# Side-chain swaps in a minibinder against a thioesterase domain

The target is a thioesterase domain-containing protein from the Terrabacteria group, possibly one domain of a longer chain. The site is mostly helical, with adjoining strands and loops.

Target sequence: MVAELDEKLARRAMKNVTAQAEMASLRITEAAPGRIAFAIDAPNTVANYHGSVHGGFLATLLEVAAGMVATTLDLNNVALTSAVNFIKRAPVGPLIVRGEVSHAGRSTIVSRCRVEAPDGKLLTEATFTLFVLPPEE

Starting 80-residue minibinder: SKKEERRRRIEELLEEVKAMMKQFEENLKTDEKEYKEEKKNGGSDFAVILQLAFDISLLRQILADMEIVKRILEKALKNI

Structure prediction before any mutation:
């Protein structure tokens, strides 16, 4: 009983690892101080059976963009808050993600991020507030 | 027996996890080396540095999660 439960738990965790590894298709297409863009192919594994990419994956892409924006400013960071608005359904396949700083203070970075269809149509938007951490030594 | 079948299934999965971890660890070492070389060369290509940093972060996250999977499977073998 315990070993069978542990095996089922491990197999479920491996599915999550496999889904996480699908982020490897992410390719940065633009990078400048305070601004980032990347492309990614959203796989079927992050979509429902209607082909709509689930909001958790979209939110993860937006958080990655916000962190990259902070990195373009050479700031260690951790997410503090976010507000995510799902505007249109995102299909599987190519997506474009953009992030741009709106405020960079001593302790906080505010970034506006969005997921777009390849034609530029807005699918999801977010505002992230990140807390600035001390530099790594 | 059922216990022997379960043991074999868990051992097989554990070996697959270890093999995958070894490959990801090699990829991580390669990317870390490339990151250091790019930084040493001035790091003038912002996109290359950021792509390497992202790839390294992703590999580290995957490996941390796979370590958890490995430990669960080891526990399962101990409790058969």

The binder's second helix supplies most of the starting contacts, and its first helix adds others. All structures and outcomes here are model predictions, untested by experiment. Each trial modifies the current lead, initially the starting design, and is compared with it.

## Trial 1: I72A

I72A leaves predicted affinity about the same. On the second helix, binder Ile72 rests against target Asp6 and Ala10, while alanine reaches only Ala10. The extra bulk appears dispensable, but the swap is not kept.

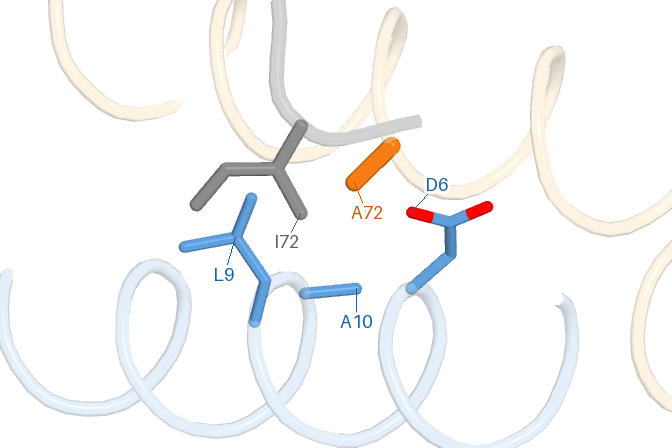
I72A near target Asp6, Leu9 and Ala10, with the old side chain gray, the new one orange and target residues blue. The close-ups each come from a single predicted structure, whose polar contacts are dashed; only those that persist from model to model count as bonds in the text.

## Trial 2: R9Y and Q51H

With R9Y and Q51H, predicted affinity decreases sharply. In the current lead, binder Arg9 forms a salt bridge with target Glu7, and binder Gln51 hydrogen-bonds to the backbone of target Leu26 and Ile28. Histidine may not reproduce that geometry, but the variant has no reliable placement, so the cause is unresolved.

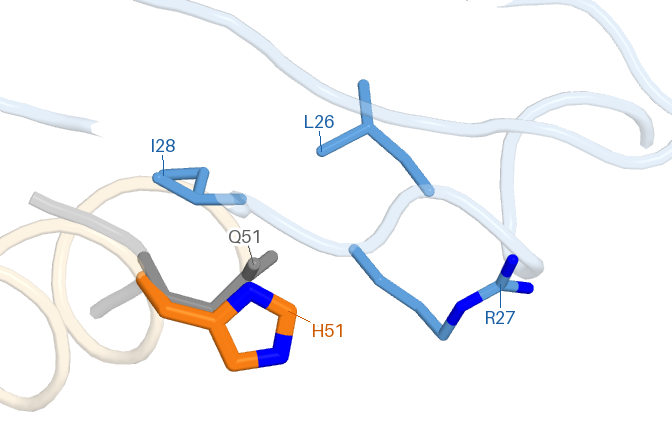
Q51H beside target Leu26, Arg27 and Ile28.

## Trial 3: F54Y, L58F and A76Q

F54Y, L58F and A76Q together bring a large decrease in predicted affinity. Binder Phe54 normally nestles among target Met23, Leu26, Val64 and Met68, and binder Leu58 against Gln20, Met23 and Ala24; position 76 is peripheral. An added hydroxyl or bulky ring could disrupt this largely nonpolar patch, though the new pose is too uncertain to tell.

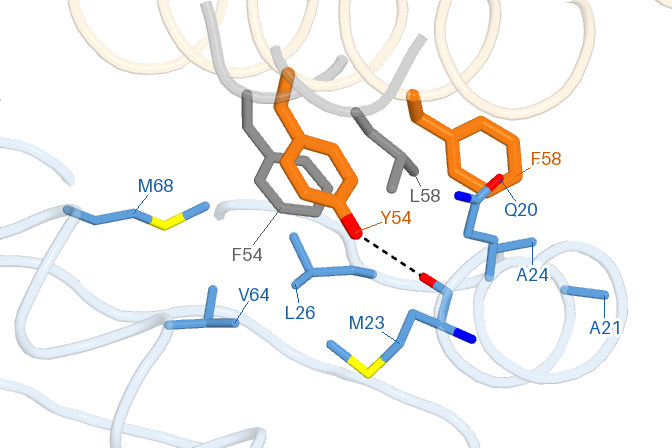
F54Y and L58F with target Gln20, Ala21, Met23, Ala24, Leu26, Val64 and Met68.

## Trial 4: R9E and Q61K

Predicted affinity holds roughly steady with R9E and Q61K. Binder position 9 loses both its salt bridge to target Glu7 and its proximity to like-charged Arg11, effects that may offset each other. Binder Lys61 leans on target Gln20 as glutamine does. Neither swap is retained.

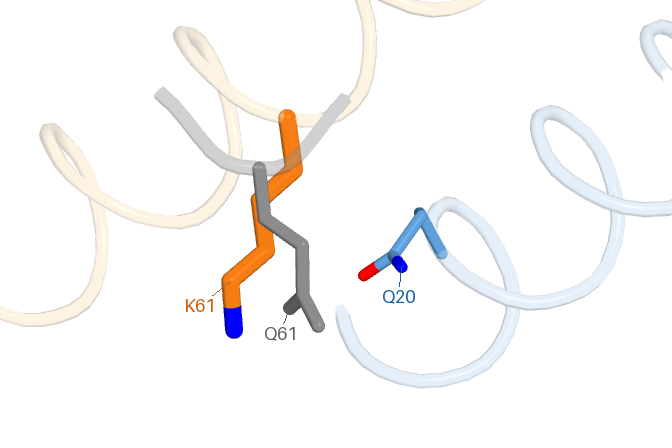
Q61K beside target Gln20.

## Trial 5: D65N

D65N increases predicted affinity. Binder Asp65, on the second helix, only grazes target Val17 and Gln20, whereas asparagine hydrogen-bonds to Gln20. The neutral amide can donate as well as accept hydrogen bonds, and probably costs less to shield from water than a carboxylate. This variant becomes the current lead.

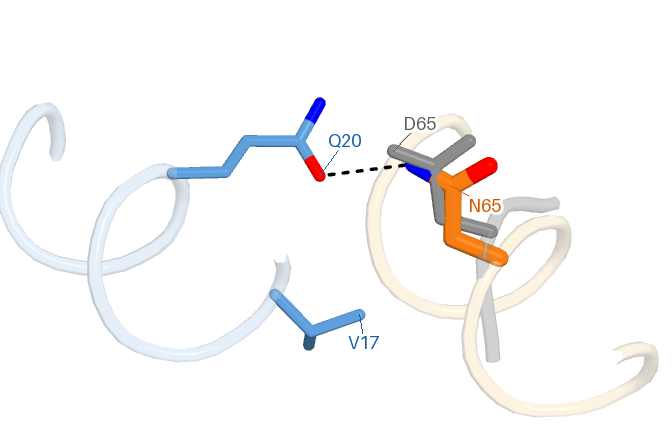
D65N near target Val17 and Gln20.

## Trial 6: A76M

A76M makes little difference to predicted affinity. Near the binder's C-terminus, alanine brushes target Ala3, Asp6 and Glu7, and methionine brushes only Glu7. This acidic edge seems to offer little to a longer nonpolar side chain, and the current lead stands.

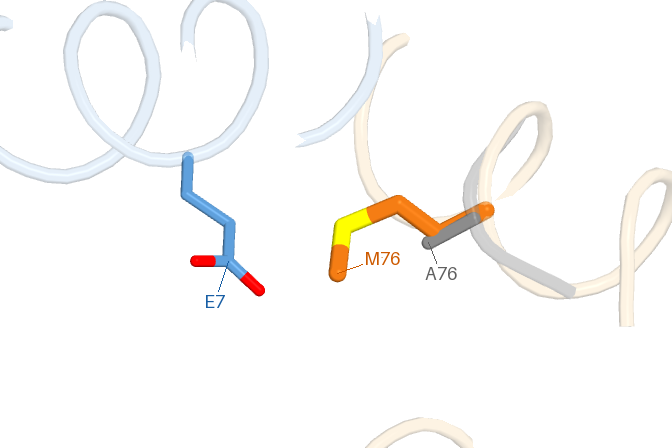
A76M near target Glu7, with the old binder laid onto the new pose.

## Trial 7: R6I, M20Q and L73Y

After R6I, M20Q and L73Y, predicted affinity is essentially unchanged. Binder position 6 trades a salt bridge with target Glu4 for contact with Met1. Binder positions 20 and 73 lose steady contact with target Met14 and Ala10, respectively. A new hydrogen bond from binder Asn65 to target Asn16 may compensate. The swaps are dropped.

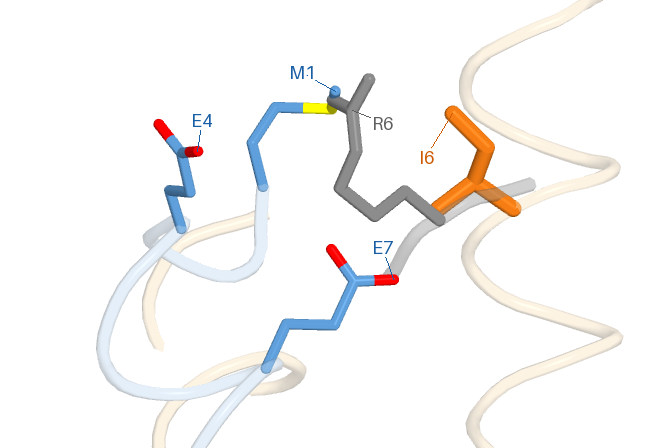
R6I near target Met1, Glu4 and Glu7.

## Trial 8: I62Q and K75F

Predicted affinity decreases steeply with I62Q and K75F. In the current lead, binder Ile62 lies against target Gln20 and Ala21, and binder Lys75 pairs with target Asp6. Making the first polar and removing the second's charge could each be costly, but the model cannot place this variant with confidence.

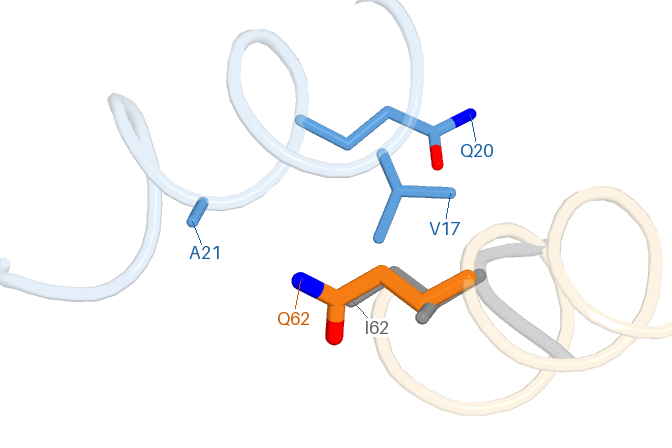
I62Q near target Val17, Gln20 and Ala21.

## Trial 9: V17A and N65V

V17A with N65V also causes a large decrease in predicted affinity. Binder position 17, on the first helix, skims target Met14 either way. Binder Val65 touches target Val17 but cannot keep asparagine's hydrogen bond to Gln20, and binder Lys75 loses its salt bridge. Losing the amide is a plausible cause, though the swaps are not separated.

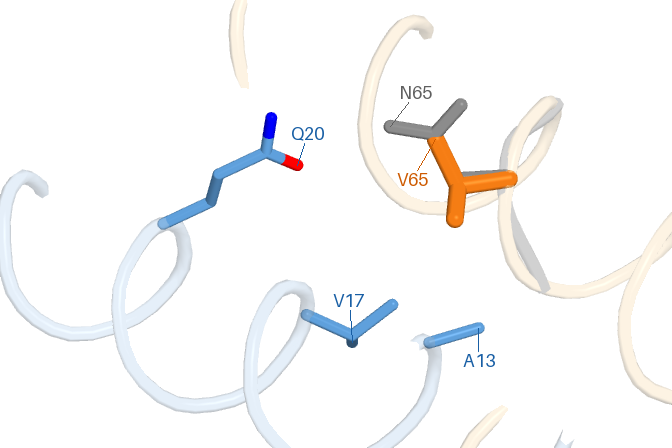
N65V near target Ala13, Val17 and Gln20.

## Trial 10: L50W and I62V

For L50W and I62V, predicted affinity decreases greatly. Binder Leu50 contacts target Thr71; tryptophan instead meets Ile28 and Met68, while binder Phe54 loses Met68. Binder Val62 keeps isoleucine's partners, target Gln20 and Ala21. The large ring may disturb neighboring packing, although the shorter valine could also contribute.

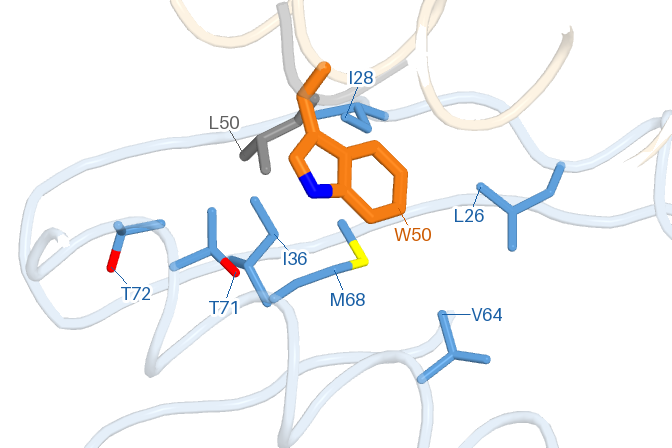
L50W among target Leu26, Ile28, Ile36, Val64, Met68, Thr71 and Thr72.

## Trial 11: R9Q, F54I and L73I

Combining R9Q, F54I and L73I markedly decreases predicted affinity. The swaps remove the binder's charge near target Glu7, replace its aromatic ring beside Met23, Leu26, Val64 and Met68, and reshape its contact with Ala10. No dependable pose emerges. Other trials tolerate changes at binder positions 9 and 73, making the loss of Phe54 the likeliest cause.

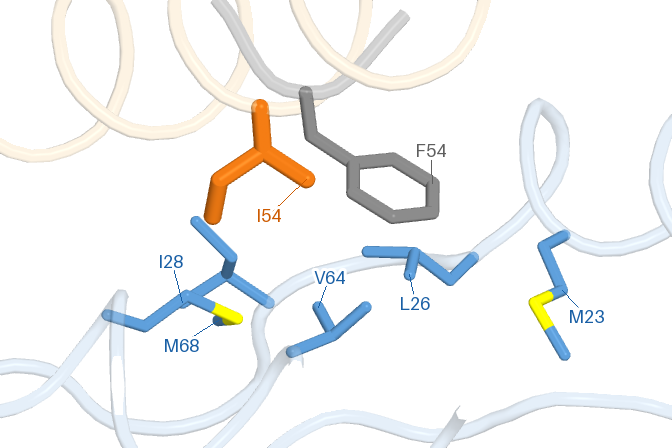
F54I among target Met23, Leu26, Ile28, Val64 and Met68.

## Trial 12: L58I

L58I alone decreases predicted affinity. Both side chains, midway along the binder's interface, touch target Met23 and Ala24, so the contacts do not explain the loss. Isoleucine branches closer to the backbone and may fit less comfortably. Leucine stays.

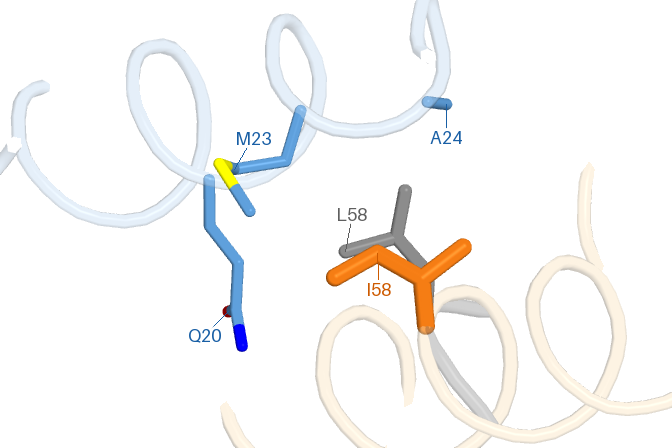
L58I beside target Gln20, Met23 and Ala24.

## Trial 13: F46M, Q61K and L73Y

Predicted affinity increases with F46M, Q61K and L73Y. Flexible binder Met46 keeps phenylalanine's contacts with target Ala31, Ala32 and Pro33 and adds Thr72. Binder Lys61 touches target Gln20 without glutamine's hydrogen bond, and binder Tyr73 has only slight contact with Ala10. Elsewhere, binder Asn65 gains a hydrogen bond to target Asn16, and the backbone of binder Ile62 gains one to Gln20.

Those bonds also appear in trials without improvement, so they are not a sufficient explanation. Methionine may fit better, but no variant isolates it. All three swaps enter the current lead.

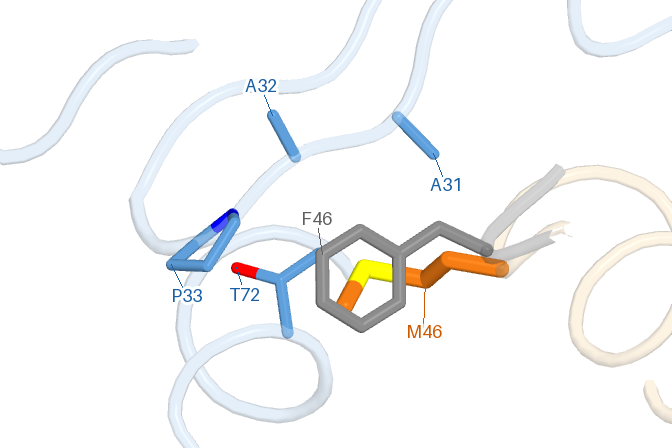
F46M beside target Ala31, Ala32, Pro33 and Thr72.

## Trial 14: I68A and V69M

The pair I68A and V69M decreases predicted affinity. Binder position 68 loses its hold on target Ala13, while position 69 shifts from Ala10 and Met14 to Ala13 and Met14. Lost packing, crowding by methionine or the accompanying loss of binder Lys75's salt bridge could be responsible.

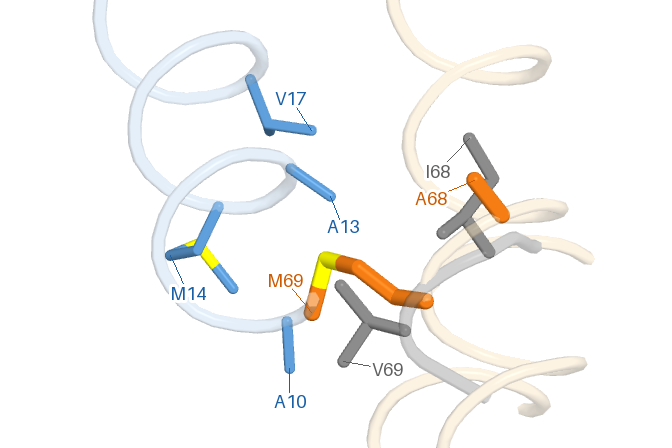
V69M and I68A near target Ala10, Ala13, Met14 and Val17.

## Trial 15: L50V and L58K

With L50V and L58K, predicted affinity decreases. Binder position 50 moves from target Thr71 to Ile28, Ile36 and Met68. Binder Lys58 retains target Gln20 but gives up leucine's contacts with Met23 and Ala24. A charged side chain probably suits those nonpolar neighbors poorly, though valine's share is unknown.

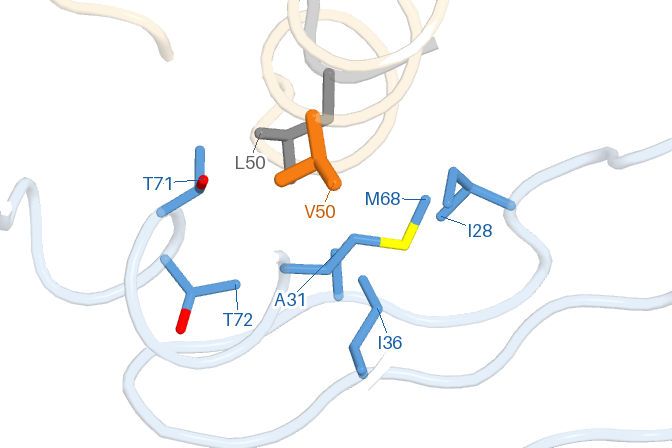
L50V among target Ile28, Ala31, Ile36, Met68, Thr71 and Thr72.

## Trial 16: V69A and I72A

Together, V69A and I72A increase predicted affinity. Binder Ala69 still meets target Ala10 and Met14, and binder Ala72 keeps Leu9 and Ala10 while releasing Asp6. On the binder's first helix, Arg6 gains a salt bridge to target Glu7, and Ile10 and Val17 gain contacts.

Smaller side chains may let the helices settle closer. I72A alone is neutral in the starting design, suggesting that the gain depends on V69A or the changed background. Both swaps are kept.

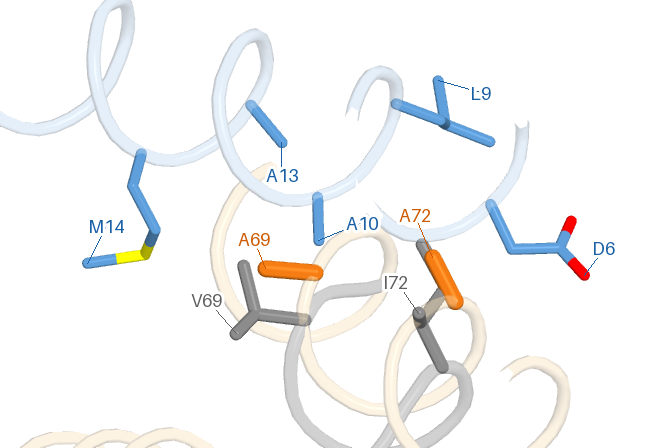
I72A and V69A near target Asp6, Leu9, Ala10, Ala13 and Met14.

## The resulting design

The best design carries F46M, Q61K, D65N, V69A, I72A and L73Y. Its predicted affinity is far higher than that of the start, and its interface is modeled with confidence.

Final sequence: SKKEERRRRIEELLEEVKAMMKQFEENLKTDEKEYKEEKKNGGSDMAVILQLAFDISLLRKILANMEIAKRAYEKALKNI

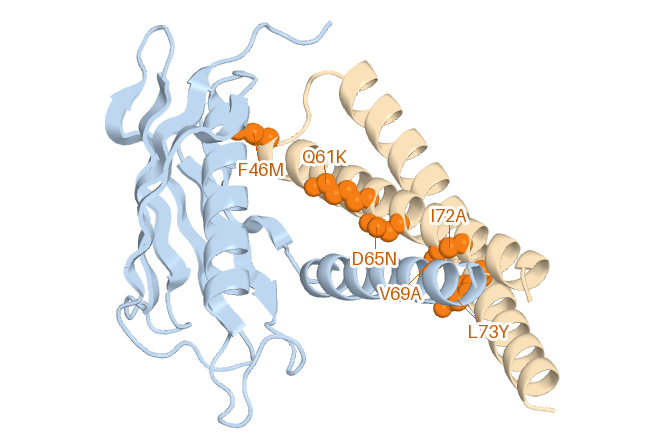
The whole final complex, with the target pale blue, the binder pale orange and side chains that differ from the start as orange spheres.

## What this target wants from a binder

The predictions favor a helix with closely fitted nonpolar side chains: binder Leu50 against target Thr71, Phe54 against Met23, Leu26 and Met68, Leu58 against Met23 and Ala24, and Ile62 against Gln20. Every variant altering these positions loses predicted affinity, although only L58I is tested alone. Binder Met46 suits the patch around target Pro33.

Polar contacts flank this core. Binder Gln51 bonds to the target backbone at Leu26 and Ile28, and Asn65 to target Asn16 and Gln20; the neutral amide at 65 is the only gain traced to a single swap. Farther along, the predictions favor alanines at binder positions 69 and 72, facing target Ala10, with Ile68 retained against Leu9 and Ala13. Binder positions 6, 9, 20, 61, 73 and 76 appear more tolerant.

The changes to avoid, judged mostly from combined swaps, are added bulk at binder positions 50 and 69, polarity or altered shape at 54, 58 and 62, and loss of the amides at 51 and 65.